# An antibody Fv against a bacterial acyltransferase

The target is a bacterial acyltransferase, possibly a single domain of the enzyme. The binder, an antibody Fv, meets it at a site of short strands and neighbouring loops, where hydrophobic side chains lie among charged ones.

Target sequence: MITPSELISFPGGRLEIGNSVYINRGTTISAFKSVTIGNNCQIGTHCIITDNDLHSAEDHLARPESRPVVIEDDTWLGTRVIVLKGVTIGRGSSIGAGSVVTRSIPRHSIAAGVPARVIRRLETR

Starting Fv: VH: QVQLVQSGPEVKKPGTSMKISCKASGFTFSDYGIQWVRQARGQRLEWIGWILVGVNLKNYAQKFQERVTITRDMSTSTAYMELSSLRSEDTAVYYCAAISTDDDLKEYWGQGTLVTVSS VL: DIQMTQSPSSLSASVGDRVTITCRASQSGISNYNWYQQKPGRAPKLLIYAISNLQSGVPSRFSGSGSGTDFTLTISSLQPEDFATYYCQQQYGSTSTFGQGTKLEIK

A model of the two together, with the target as the first chain:
């Protein structure tokens, strides 16, 4: 874990990061409830991983619930990927640059787009 | 009933700004992205940018980066796109579109707003 | 900039014909590709998302395929309502780029 990034765990929040995780510069991880990153993950530059919505001061009255985010082992996120609340990115998956992940991604999958959708499944054992 | 209703057509002089509204109804506004696309007469679709409403995150196409501002108002479920320093080549129909995260990836498009820039 | 080369730029065909439209991206990388239909005076309509998935409510005569930088929209048996302009769209790096369009006309 090696770069200028913002890793924020708020009071009552939990941020867990496994072994051999690389988080590139400019990435923000915000844990209001729970964010878990498994082993051997690679996170690109300027990603946003958040388990809750971000608000301006004038929007604070519309605050929605937080929901845990899980990035399972051996996951690769391209540059500028956004992972939203309640998402699980399954083991061994890759997320294309600039994707917005609004729903969970199955294991051993390649996903891309806004919103991200699976574009290819990798063979599994 | 899901709808995106855009503000009406505009005629503008070069060097001024225009701002189009896109009012959403019939879905949870905060769970959507709103993208903006324009099309000049006889031309291809041209992507301008988007806003992810719930987290207020934005990105713009390079071409528009210095002139476009996309915003939203949560209390009225309305997205806005403002383009400054207008030129005649900005004459186009401007669309907003909501990118749904429902099971079948539904997209909802506004009716379009014609903006005419002439001296 | 990523370039999307769509081919052909226009096409004349008859009802019942099989039609193929191609789209080539100038850059590789993990990217999403969609296909849109647009009729004059109307907003675009999503046909195919994530390369090959048919959008709900779109007839099964439409299909998408491709890999790498080459992507194809196929209409297996052309119907009168299919005469329109078709666009491919790439989503990469937080931005989106449309092809120049293919106008499908009645022969």
């Amino acid at each position: 874990m090696i770069t200028p990034s913002e890793l924020i765990s708020f009071p009552g929040g939990r941020l867990e990061i496994g072994n051999s995780v690389y988080i590139n510069r400019g990435t923000t991880i915000s844990a209001f409830k729970s964010v878990t990153i498994g082993n051997n993950c690679q996170i690109g530059t300027h990603c946003i991983i958040t388990d809750n919505d971000l608000h301006s001061a004038e929007d604070h009255l519309a605050r929605p619930e937080s929901r845990p985010v899980v990035i399972e082992d051996d996951t690769w996120l391209g540059t500028r990927v956004i992972v939203l609340k309640g998402v699980t990115i399954g083991r061994g998956s890759s997320i294309g640059a600039g994707s917005v992940v609004t729903r969970s991604i199955p294991r051993h999958s390649i996903a891309a787009g806004v919103p991200a959708r699976v574009i290819r499944r990798l063979e599994t054992r | 009933q899901v709808q995106l209703v855009q503000s009406g057509p505009e005629v503008k002089k070069p060097g001024t700004s225009m701002k189009i509204s896109c009012k959403a109804s019939g879905f949870t506004f905060s769970d959507y992205g709103i993208q903006w696309v324009r099309q000049a007469r006889g031309q291809r679709l041209e992507w301008i940018g988007w806003i992810l409403v719930g987290v207020n995150l934005k990105n713009y196409a390079q071409k528009f980066q210095e002139r476009v501002t996309i915003t939203r108002d949560m209390s009225t479920s309305t997205a806005y796109m403002e383009l400054s320093s207008l030129r005649s080549e900005d004459t186009a129909v401007y669309y907003c579109a909501a990118i749904s995260t429902d099971d079948d990836l539904k997209e909802y498009w506004g009716q379009g707003t014609l903006v005419t820039v002439s001296s | 900039d990523i370039q999307m080369t769509q081919s052909p730029s226009s096409l004349s065909a008859s009802v019942g014909d099989r039609v193929t439209i191609t789209c080539r991206a100038s850059q590789s990388g993990i990217s999403n590709y969609n296909w849109y239909q647009q009729k004059p005076g109307r907003a675009p309509k999503l046909l195919i998302y994530a390369i090959s998935n048919l959008q709900s409510g779109v007839p099964s005569r439409f299909s998408g395929s491709g890999s790498g930088t080459d992507f194809t929209l196929t209409i297996s048996s052309l119907q009168p309502e299919d005469f329109a302009t078709y666009y491919c769209q790439q989503q990469y790096g937080s931005t989106s780029t449309f092809g120049q369009g293919t106008k499908l006309e009645i022969k």

All structures and outcomes here come from computational modelling of the interface, not from measurement. Numbering runs sequentially along each chain. Each candidate is made from the reference, the best design so far, and compared with it.

## CDR-L3, CDR-H2 and their neighbours

The first candidate is light-chain Y49I+G93T. Framework Y49 rests against target R117, while G93 in CDR-L3 forms a backbone hydrogen bond with target A97. With these mutations, predicted binding is weaker than for the reference. T93 keeps the bond, but I49 only grazes R117. Losing an aromatic face beside the arginine may be the cost, though the threonine could also contribute.

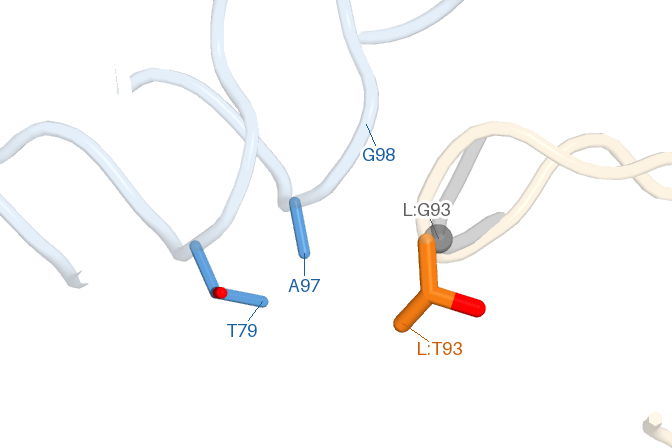
Light-chain G93T near target T79, A97 and G98, with the old side chain gray, the new one orange and target residues blue. Only one of the repeated predictions is pictured each time, with dashes for its possible hydrogen bonds; the description keeps to bonds found in a majority of the models.

Heavy-chain N56G changes a CDR-H2 residue with no persistent target contact. In the modelled complex, this variant binds less favorably. The glycine makes no lasting contact either, so contacts do not explain the result; a more flexible loop is one possibility.

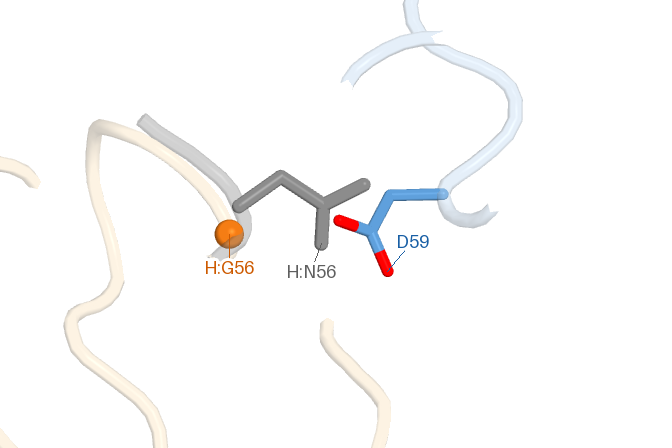
Heavy-chain N56G near target D59, with the old binder laid onto the new pose.

Next comes heavy-chain L52Y+S100Y. L52 in CDR-H2 lies against target I82 and V100, and S100 in CDR-H3 brushes target P115 and R117. The predicted effect is negligible. Y52 trades I82 for target L84 and T102, while Y100 only skims R117. The larger rings seem to redistribute contact without improving it.

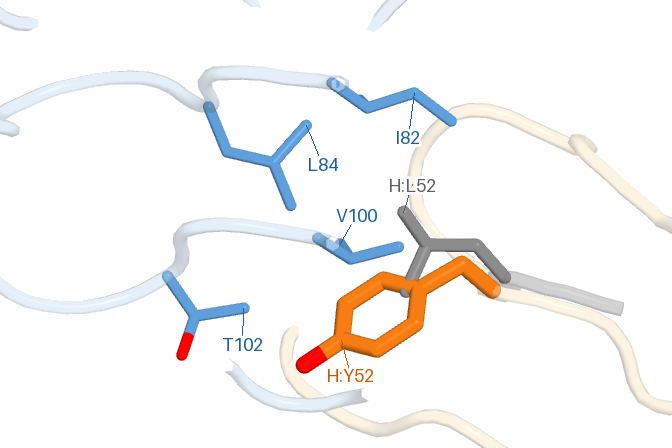
Heavy-chain L52Y with target I82, L84, V100 and T102.

Heavy-chain L52Q + light-chain S94D changes the same leucine and a CDR-L3 serine that lightly touches target R80, A97 and G98. Computed binding comes out about equal to the reference. Q52 leaves I82 and V100 for L84, and D94 forms a salt bridge with R80. The charge pair may offset lost hydrophobic contact, or neither may matter much.

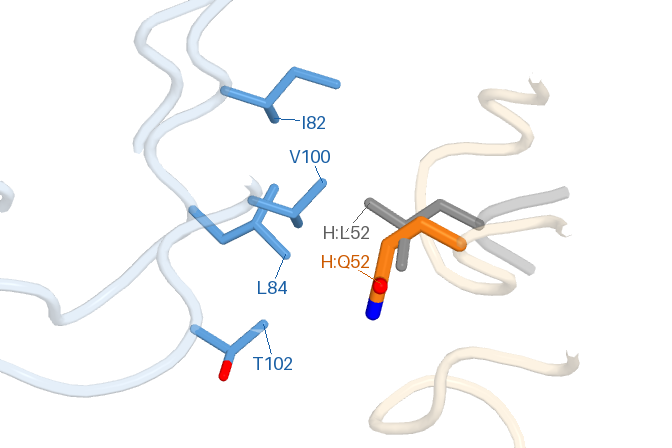
Heavy-chain L52Q with target I82, L84, V100 and T102.

In heavy-chain G54L+I99Y, the original glycine grazes target D53 and L54, and the CDR-H3 isoleucine covers target V114 and P115. The variant is predicted to bind as well as the reference. The new leucine finds no stable partner, and Y99 keeps only P115. Heavy-chain S100 gains a backbone hydrogen bond to target R117, while light-chain Q91 loses its bond to V114, so gains and losses may cancel.

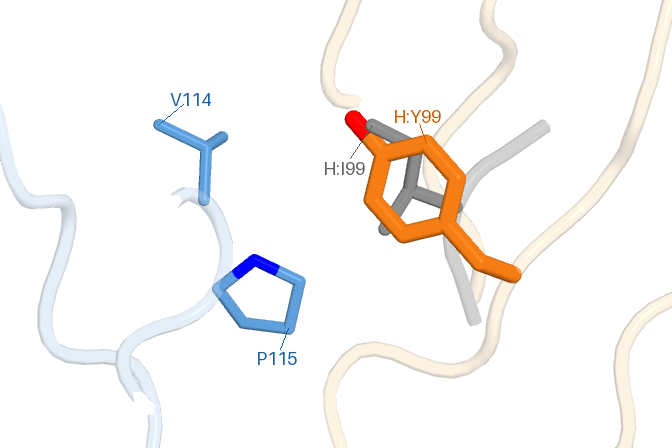
Heavy-chain I99Y with target V114 and P115.

## Around target V114 and R117

Heavy-chain L105E + light-chain Q91E introduces acidic groups into both CDR3 loops. L105 brushes target R117, while Q91 sits against target G113 and hydrogen-bonds to the V114 backbone. The prediction is an improvement, and this candidate becomes the reference. E105 has no persistent target contact, and E91 keeps G113 but loses the hydrogen bond. Contacts do not explain the gain, although negative charge might suit this arginine-rich region.

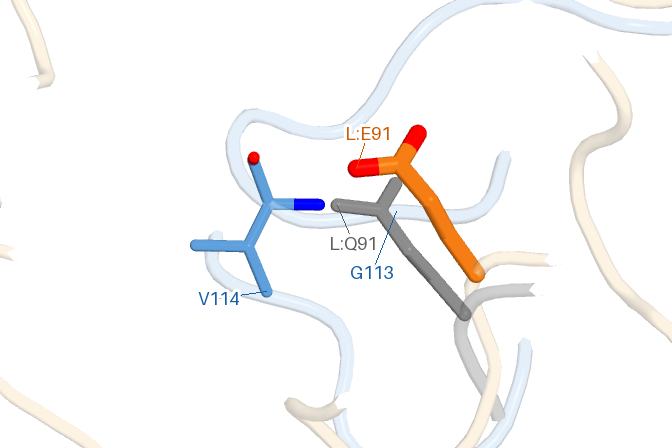
Light-chain Q91E with target G113 and V114.

Heavy-chain G33V adds a side chain at a CDR-H1 position that has had no lasting target contact. Predicted binding comes out stronger, and the mutation is carried forward. V33 meets target V114, and light-chain E91 now hydrogen-bonds to that residue's backbone. The compact hydrophobic group probably fills space left empty by glycine.

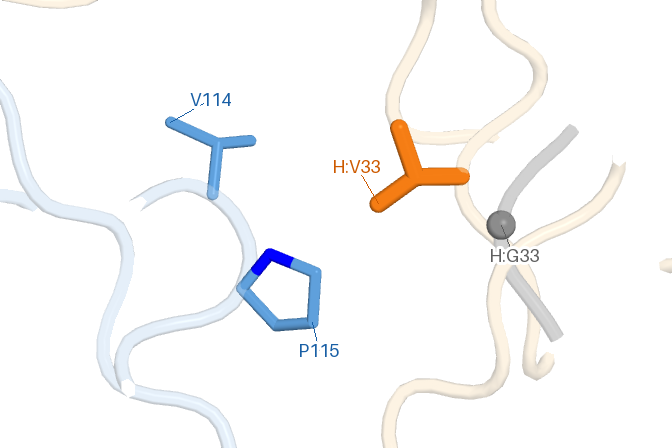
Heavy-chain G33V with target V114 and P115.

Heavy-chain G54A + light-chain N53Q alters peripheral residues: G54 skims target D53 and H55, and N53 in CDR-L2 skims target V118. In the model, the variant binds as favorably as the reference. A54 still only brushes D53, and Q53 has no regular partner, suggesting that neither contributes much.

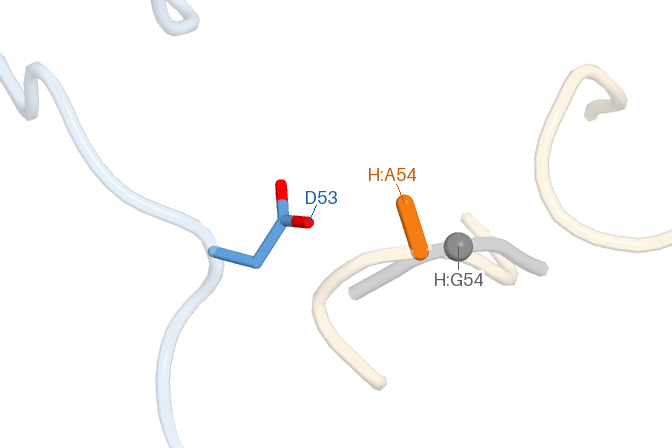
Heavy-chain G54A beside target D53.

Light-chain E91Q restores the original residue where glutamate contacts target G113 and the V114 backbone. The predicted effect is neutral, so E91 stays. Glutamine makes the same contacts. The charge here thus seems dispensable, which points to heavy-chain L105E as the source of the earlier gain, though that mutation is never tested alone.

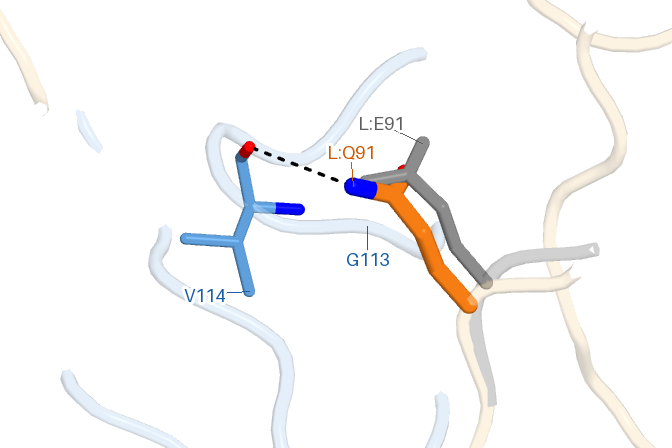
Light-chain E91Q with target G113 and V114.

Heavy-chain L52M+I99E replaces the leucine, now against target L84 and V100, and the isoleucine against target P115. Computed binding is weaker than for the reference. M52 contacts V100 and T102, while E99 keeps P115 and forms a salt bridge with target R117. Placing a charge in hydrophobic surroundings may cost more than the bridge returns, but the methionine could share responsibility.

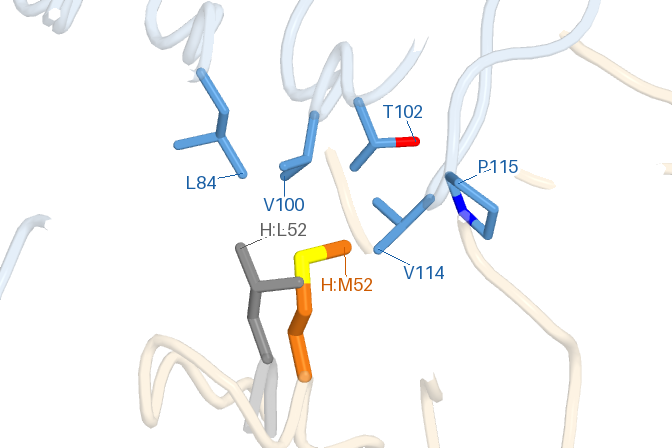
Heavy-chain L52M with target L84, V100, T102, V114 and P115.

## The target strands and the rim

In heavy-chain G54S + light-chain S31W, the glycine starts at the edge of target D53 and H55, and the CDR-L1 serine at the edge of target A112 and I119. Modelled binding matches the reference. S54 grazes target D53 and L84, and W31 makes only the glancing contacts that serine did. Bulk apparently adds little unless it settles against the target.

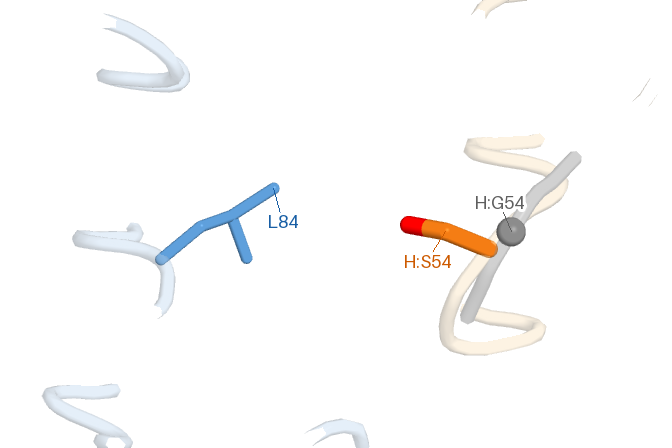
Heavy-chain G54S near target L84.

Light-chain I51T changes a CDR-L2 residue resting on target I119. The computed effect is inconsequential. T51 loses that contact, and light-chain N32 and A50 lose theirs with target I119 and R117, respectively. Heavy-chain V33 gains target P115, which may compensate, but the isoleucine seems inessential.

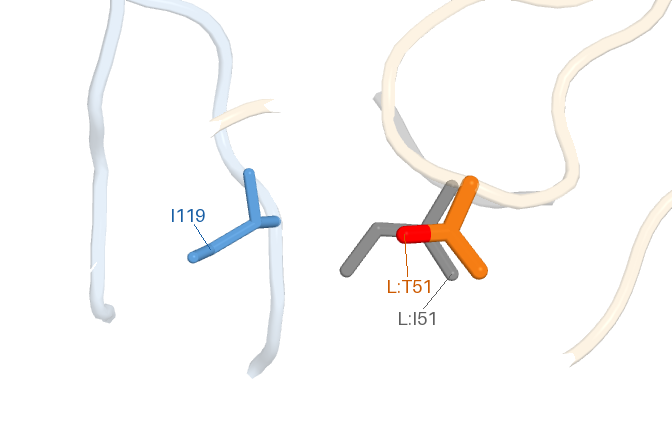
Light-chain I51T beside target I119.

Heavy-chain V33M + light-chain I51Y enlarges the residues facing target V114 and I119, respectively. With this pair, predicted binding weakens. Both contacts survive, but light-chain E91 loses its hydrogen bond to the V114 backbone. Methionine may crowd a space that suits valine, although its effect is not isolated.

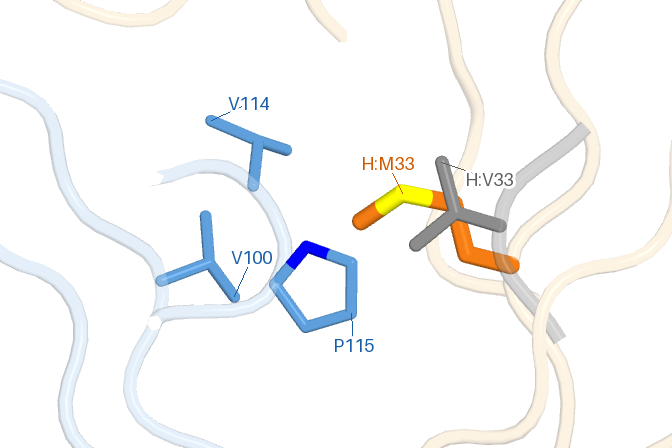
Heavy-chain V33M with target V100, V114 and P115.

Light-chain I30E replaces a CDR-L1 residue lying against target G96 and I110. The variant is expected to bind about as well as the reference. E30 keeps I110, loses G96 and forms a salt bridge with target R120, plausibly an even exchange.

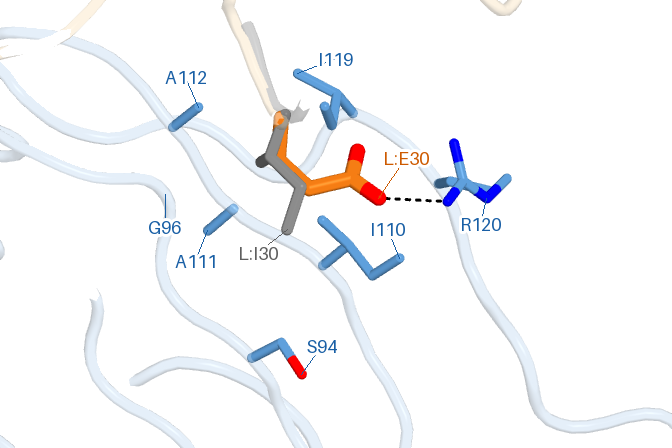
Light-chain I30E with target S94, G96, I110, A111, A112, I119 and R120.

## The CDR3 loops and the target loops

Heavy-chain T101R + light-chain I51Y changes the isoleucine on target I119 and a threonine that contacts target T102 and makes backbone hydrogen bonds to T102 and R103. The predicted verdict is little change. Y51 keeps I119. R101 retains the threonine's partners and bonds to the target K85 backbone, but approaches the like charge of target R67. Heavy-chain D104 also loses its salt bridge with target R117, and heavy-chain V33 its contact with V114, so the gains are probably offset.

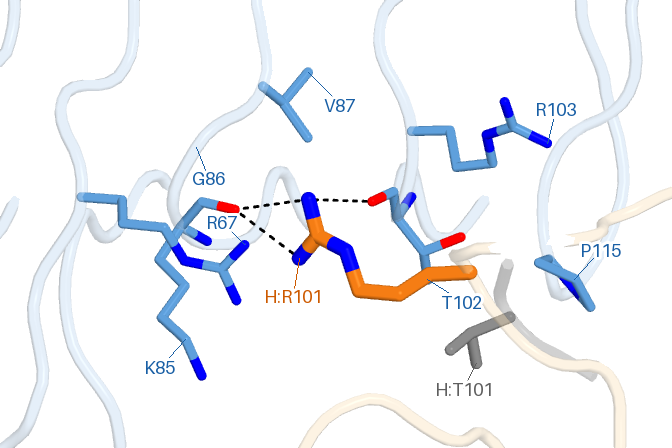
Heavy-chain T101R with target R67, K85, G86, V87, T102, R103 and P115.

Light-chain S94F+S96F places aromatic rings in CDR-L3. S94 touches target G98 and hydrogen-bonds to its backbone, while S96 has no sustained target contact. Predicted binding comes out stronger, and both mutations are kept. F94 spreads over target R80, I82, G98 and V100, with a backbone hydrogen bond to G98, and F96 reaches target V114. The rings probably bury hydrophobic surface that the serines could not cover, though their separate shares are unknown.

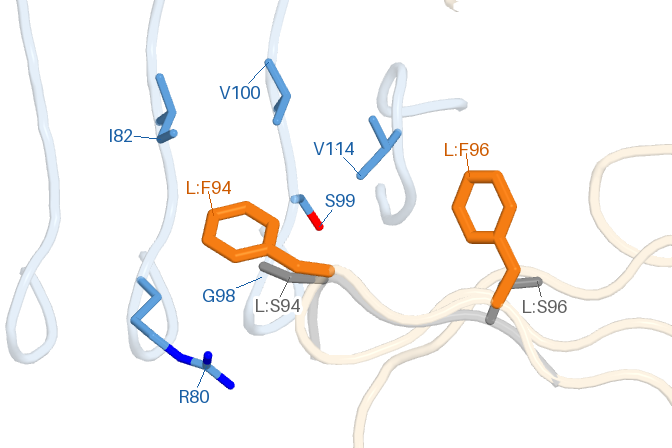
Light-chain S94F+S96F with target R80, I82, G98, S99, V100 and V114.

## The complete interface

The best design combines heavy-chain G33V+L105E with light-chain Q91E+S94F+S96F. It is predicted to bind far better than the starting Fv, and its interface is modelled with confidence.

Final Fv: VH: QVQLVQSGPEVKKPGTSMKISCKASGFTFSDYVIQWVRQARGQRLEWIGWILVGVNLKNYAQKFQERVTITRDMSTSTAYMELSSLRSEDTAVYYCAAISTDDDEKEYWGQGTLVTVSS VL: DIQMTQSPSSLSASVGDRVTITCRASQSGISNYNWYQQKPGRAPKLLIYAISNLQSGVPSRFSGSGSGTDFTLTISSLQPEDFATYYCQQEYGFTFTFGQGTKLEIK

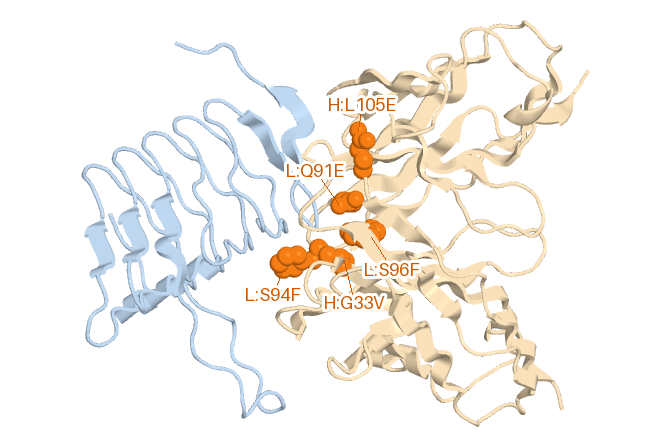
The final complex, with the target pale blue, the binder pale orange and side chains that differ from the start as orange spheres.

The predictions favor hydrophobic coverage of target V114, P115, I82 and V100. That means a compact valine at heavy-chain 33 and, as a pair, phenylalanines at light-chain 94 and 96, supported by heavy-chain W50, L57 and I99.

Polar contacts surround this core. Light-chain 91 reaches the target V114 backbone with either glutamate or glutamine, light-chain G93 and F94 bond to the target A97 and G98 backbones, and heavy-chain T101 bonds to target T102 and R103. Acidic CDR-H3 residues appear to suit the nearby arginines: heavy-chain D104 pairs with target R103 and R117, and E105 may help indirectly.

The predictions argue against glycine at heavy-chain 56. Less certainly, since each was tested in a pair, they discourage methionine at heavy-chain 33 or 52, glutamate at heavy-chain 99, and light-chain Y49I or G93T. Extra bulk at heavy-chain 54 or light-chain 31 brings no predicted gain, and a new salt bridge is no assurance of one when hydrophobic character is given up to make it.